The target is a PocR domain-containing protein from Planctomycetota: MEQTGQLKINSEKELISSIQIYLMDILNTHGVIYDVNGSVINEINASSYCKTLRFVSERKDLCQSYSWELSKSAIHFKRPFEDVCPGGLTLLSMPIYLYDNTVIGAHCVAISNPRRSKFCIYDIAAHFNIDAHILWDAVKKTPPILKPILKIARGQVFSTTELLSKIFTHTYALQQREAAIAEKYHCIEEFFKSQKKD

The starting design is an 89-residue minibinder: LHFLMRDGRRALRQVLKTLNVEPEKADQVFDKMQELVDYYEDKYADDEENKKAIAAEARQEVLDFAREKGLLTDEEINAVRDAFRKLLQ

Modelled complex:
């Protein structure tokens, strides 16, 4: 049941990034792809609010630990989860499947506008230990995601995650084929070595 | 309220993962918790005075549901309850 080695995705990283940039720009948001061990496969942040919160507080560790915890749950239970991040955004984390329903990671995307309540923003700023006015200004500067886009956001994350699943499935299949070919060459070499007289 | 509900959902996920609860049973508990969170957050969105009591009620209703449906054992329910109590400090 264990996956054969770690997937090599360097050749597909530009495609993965392009897909994430497209989605993140539409949603004006942040997304991250984790492997099953918590390593970041790729991460795109198009949210001015998230950039401000992480940069000014220097506490992106809070955001990362929470998004990984949610994603780890999605991987473990093999289902999507939604929850509110420390920055007050709704996160959706979806498992990424291979063709055999093996979960190889998760795609975690923020799918909501920043909180519009000063009370909420001031609590968040206190939690991150940053100036509440700086964070409130970042909320006002972040273009709101329009309601029609919010209504389809989950579907967009689902479709994008399905595309990622297909990319990883294809990459895995190619790697297995390459490994099989390499094993055949190794066996051929060992056979010729065994034919050698003393 | 949102953050209090988040704390409850996080505690539930962590405990059910640690106990390795059967996925189909865990799914029903998670779905019920999300249903209650959606209901209470919609109904009491601006009720700052009672937000702790509202979150505690949602947590208790999840436990009652899990027991009534036989989704979690008494030991599992107690573990979740203990985790919820720690949120109250």

The site spans a target helix, with Y66, E69, K72, H76 and F77 along its face, and a neighbouring strand running from F81 to C85. The target's R79 sits in the turn between them. The binder lays its first helix across this surface, while its second helix covers the end near R79. All structures and binding changes here are a computational model's predictions rather than observations.

The first mutant combines H2→E, R13→A and K17→L, and the predicted consequence for complex formation is a large loss. In the starting design, binder H2 hydrogen-bonds to target R115, binder R13 forms salt bridges with target E69 and D83, and binder K17 lies against the target helix. The mutant cannot be placed reliably. Losing the salt bridges is a plausible cause, but the three changes are confounded. The start remains the running best.

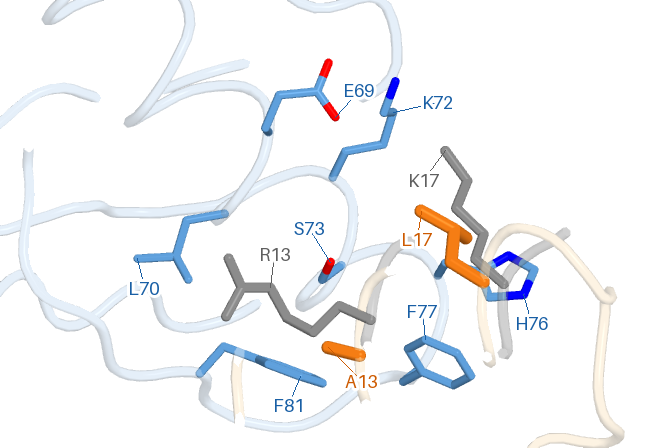
R13→A and K17→L, with old side chains in gray, new ones in orange, and target residues including E69, K72, F77 and F81 in blue. Only one of the repeated predictions is pictured each time, with dashes for its possible hydrogen bonds; the text follows the consensus of the predictions, so the two can differ.

Per the model, F3→E probably impairs recognition of the target. Binder F3, near the start of the first helix, rests on target V84, G88 and I124. Glutamate would presumably be uncomfortable on that nonpolar patch, though there is no dependable complex to check this against. The change is not kept.

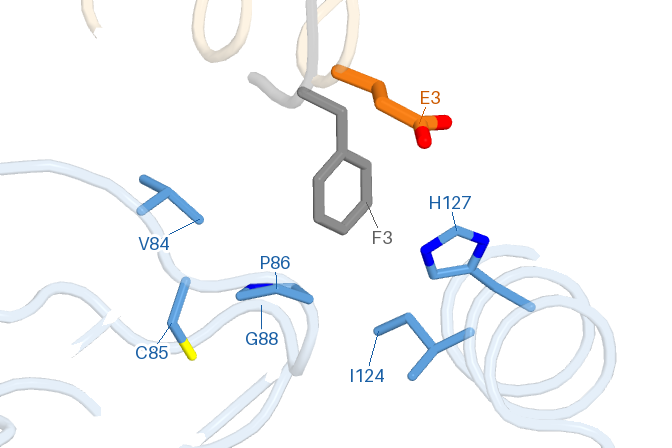
F3→E beside target V84, P86, G88 and I124.

The form carrying R10→F, L16→Y and K17→H is predicted to perform worse than the running best. Beforehand, binder R10 leans on target Y66, L16 only grazes target F77, and K17 meets target K72, H76 and F77. Three new rings may be hard to fit along this helix, but the model settles on no clear arrangement, and all three changes are dropped.

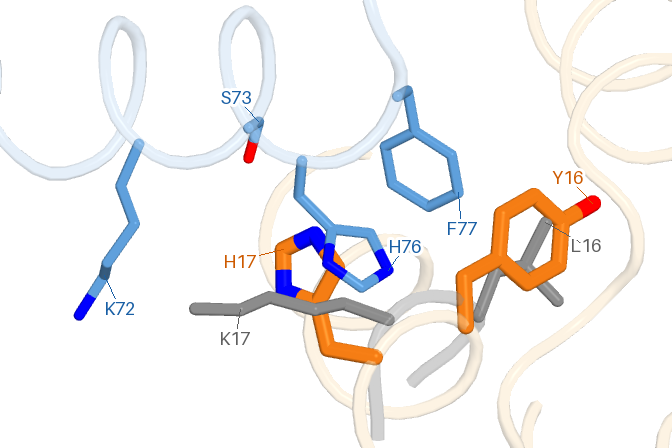
K17→H and L16→Y, laid onto the earlier design's pose, near target K72, H76 and F77.

If the binder acquires K17→L alone, the complex is expected to be more stable. The lysine holds a positive charge close to target K72. Leucine touches the same target residues, K72, H76 and F77, so the likely benefit is packing without repulsion. Binder N20 also gains a hydrogen bond to target H76, while binder F3 slips off target V84 and G88. This becomes the running best, and it suggests the first mutant's trouble lies at position 2 or 13.

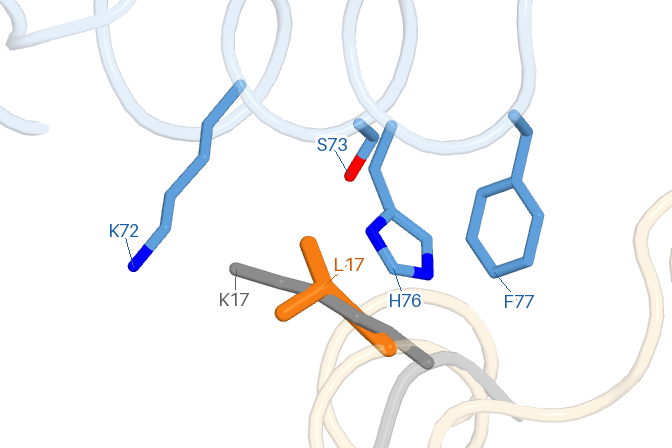
K17→L facing target K72, S73, H76 and F77.

The binder bearing L17→H, D27→S and F30→S falls far short of the running best in the prediction. It trades the new leucine for a more polar ring. On the second helix, it gives up both the D27 salt bridge to target R79 and the packing of F30 against target F77 and F81. No trustworthy binding geometry emerges. Loss of hydrophobic contact is a reasonable guess, and the mutant is set aside.

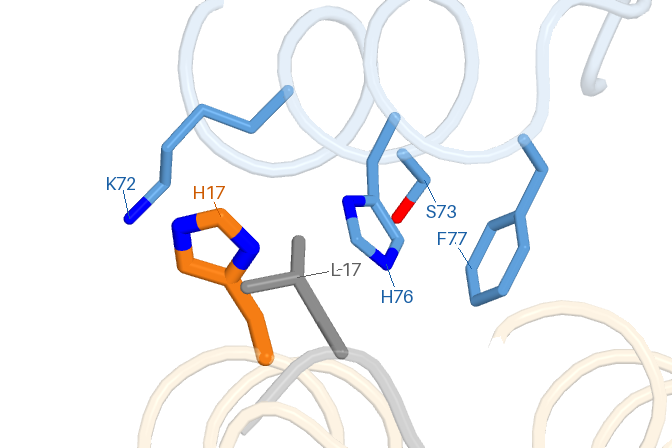
L17→H next to target K72, S73, H76 and F77.

With R6→I, L17→W and D27→Q, computed binding deteriorates. Isoleucine touches target Y66 and P86 but cannot reproduce the arginine's hydrogen bonds to the backbone of target V84 and C85. Tryptophan keeps the leucine's partners and adds a hydrogen bond to target H76, while glutamine turns the salt bridge with target R79 into a hydrogen bond. Binder F30 also loses target F77. The losses apparently outweigh the gains, though no single change can be blamed, and the running best stands.

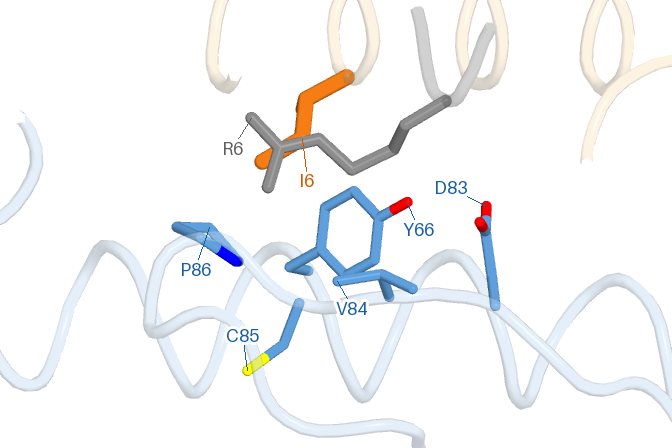
R6→I with target Y66, V84, C85 and P86.

For R13→K, the modelled effect on complex formation is a large loss. Binder R13 sits mid-site, pairing with target E69 and D83 while lying against target L70 and F81. Lysine keeps the charge, yet gives no reliable complex and is rejected. It probably lacks the reach and the broad hydrogen-bonding head needed to engage both acids.

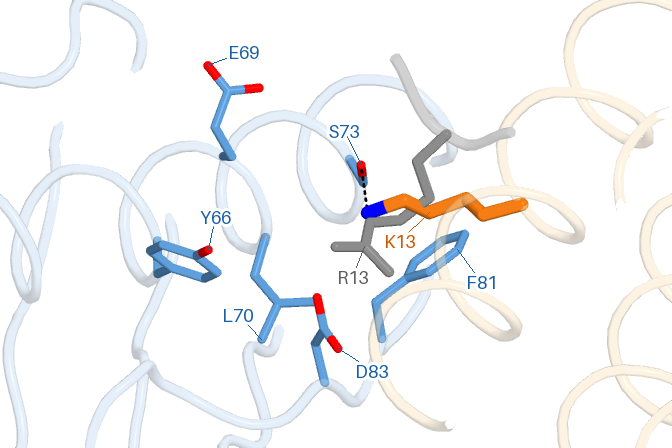
R13→K among target E69, L70, F81 and D83.

According to the model, R13→Q probably impairs recognition severely. Glutamine can donate hydrogen bonds, but it is shorter and neutral, so it cannot replace either salt bridge. Again the binder finds no convincing placement, and the arginine stays.

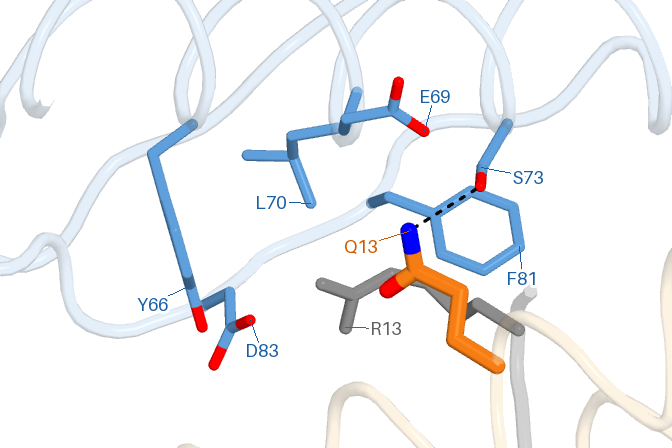
R13→Q among target E69, L70, F81 and D83.

Against the target, the F30→P form is predicted to do far worse than the running best. Binder F30 normally sits against the rings of target F77 and F81. Proline removes that aromatic surface and may also distort the second helix. Without a credible complex those effects cannot be separated, and phenylalanine is retained.

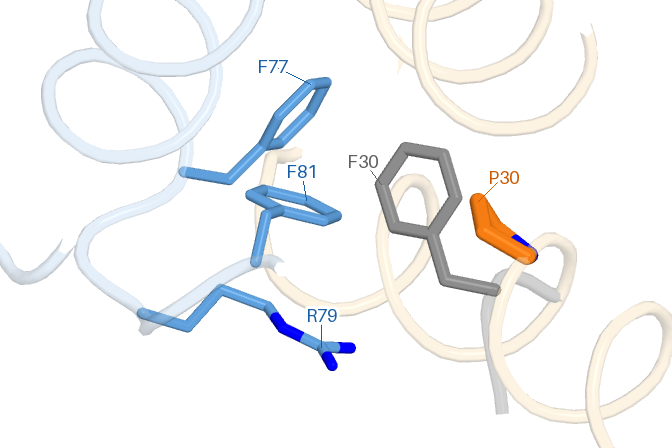
F30→P, laid onto the earlier design's pose, near target F77, R79 and F81.

Give the running best F3→E, now with L17 present, and the complex is expected to be much more stable. Here F3 only brushes target I124, and the glutamate has no steady partner. Elsewhere, binder R10 gains a hydrogen bond to target Y66 and a salt bridge to target D83, as binder R9 loses its own bridge to that residue. The same change hurts the starting design, perhaps because the phenylalanine has more packing to lose there. Any benefit here looks indirect, and E3 is carried forward.

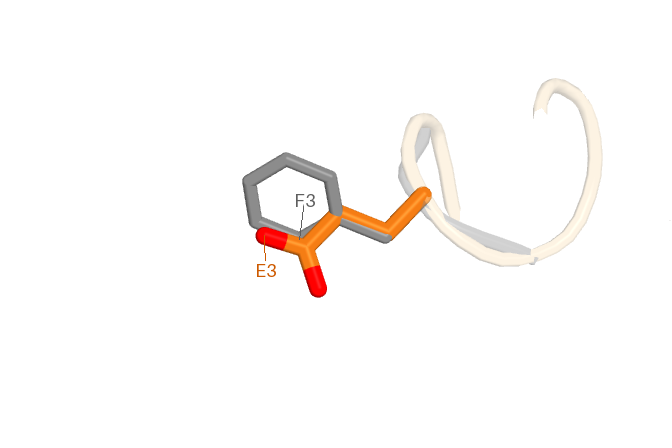
F3→E with the old binder laid onto the new pose, and no target residue close enough to draw.

The binder bearing R10→Q underperforms the running best by a wide predicted margin. Glutamine still lies against target Y66 but loses the hydrogen bond to it, along with the salt bridge to target D83. Binder E3 also ends up near the like-charged target D123, and binder P23 leaves target F77. Poorer electrostatics may explain the drop. The running best is unchanged.

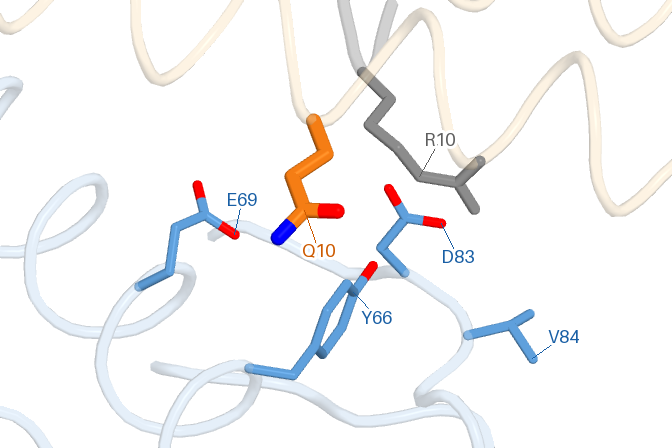
R10→Q near target Y66, E69, D83 and V84.

With R10→Q, D27→S and V37→S together, predicted binding improves. Binder Q10 again rests on target Y66. S27 gives up the salt bridge to target R79 but keeps a hydrogen bond to it through its own backbone, and position 37, on the second helix, has no steady target contact before or after. Meanwhile binder H2 settles against target K118 and F119, and E3 also reaches target F119. The contacts do not really explain why adding two serines reverses the previous result. All three changes enter the running best as a set.

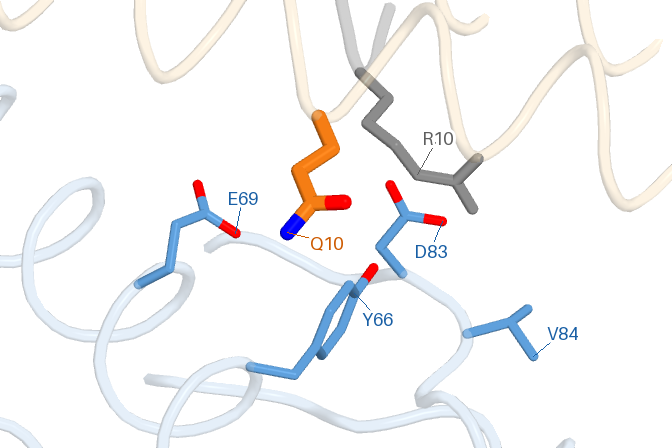
R10→Q within the triple mutant, near target Y66, E69, D83 and V84.

Q10→V makes essentially no difference to predicted complex formation. Valine lies against target Y66 just as glutamine does, suggesting that modest packing is enough in this background. The running best keeps Q10.

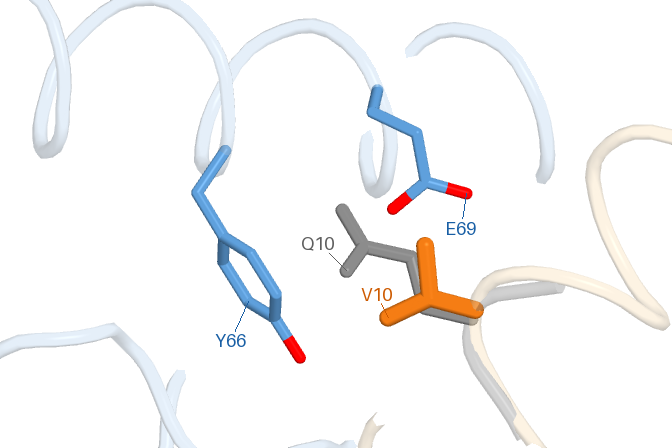
Q10→V beside target Y66 and E69.

Per the model, H2→F probably leaves recognition intact. Phenylalanine keeps the histidine's contacts with target K118 and F119 and adds target V84, but binder R6 loses its hydrogen bond to the backbone of target C85, and binder R9 and R13 no longer pack against target D83. These shifts may cancel, and H2 stays.

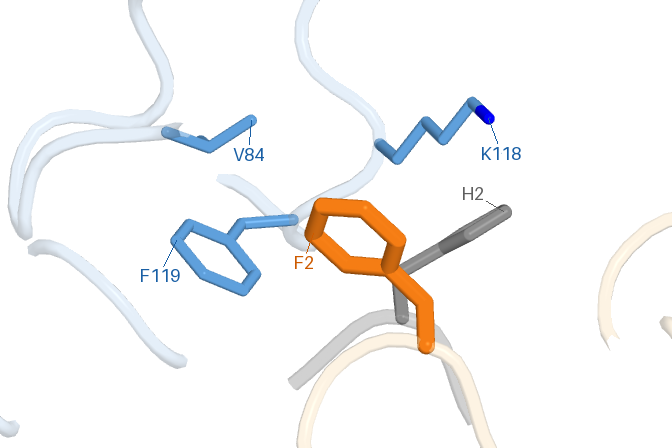
H2→F with target V84, K118 and F119.

The form carrying E3→D, Q10→Y and R13→S performs far worse than the running best in the model. It shortens the acid beside target F119, puts a bulky ring next to target Y66, and removes the arginine bridging target E69 and D83. No reliable complex results. The single changes at binder position 13 make R13→S the main suspect, although this mutant does not isolate it, and none of the changes is kept.

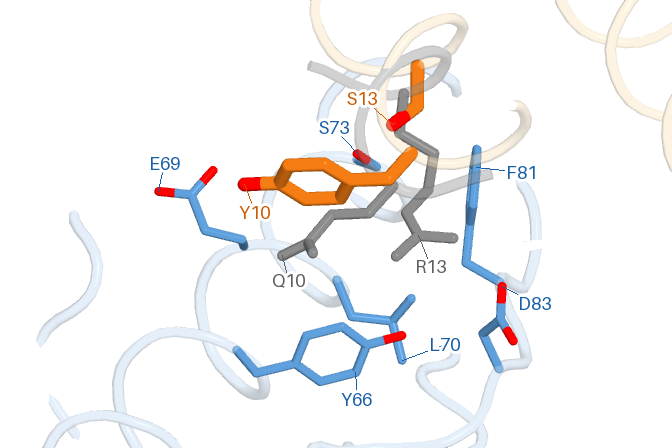
R13→S and Q10→Y near target Y66, E69, F81 and D83.

The overall best carries F3→E, R10→Q, K17→L, D27→S and V37→S, has a confidently modelled interface, and is predicted to bind far better than the start: LHELMRDGRQALRQVLLTLNVEPEKASQVFDKMQELSDYYEDKYADDEENKKAIAAEARQEVLDFAREKGLLTDEEINAVRDAFRKLLQ

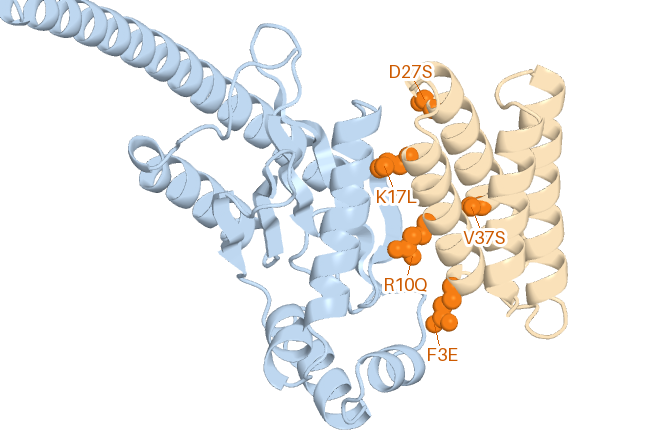
The whole final complex, with the target pale blue, the binder pale orange, and side chains that differ from the start as orange spheres.

For this target, the predictions favor an arginine at binder position 13 to span target E69 and D83, a leucine at 17 against target K72, H76 and F77, and a phenylalanine at 30 against target F77 and F81. Around those, the best design places polar side chains: binder R6 on the target strand's backbone, R9 at target D83, N20 at target H76 and D31 at target R79, though none of these is tested alone. Binder position 2 accepts either histidine or phenylalanine, while the preferences at 3 and 10 depend on the rest of the sequence, so they are worth retesting after other changes. The predictions argue against replacing binder R13, even with lysine, putting a positive charge beside target K72, or swapping binder F30 for a helix-breaking proline.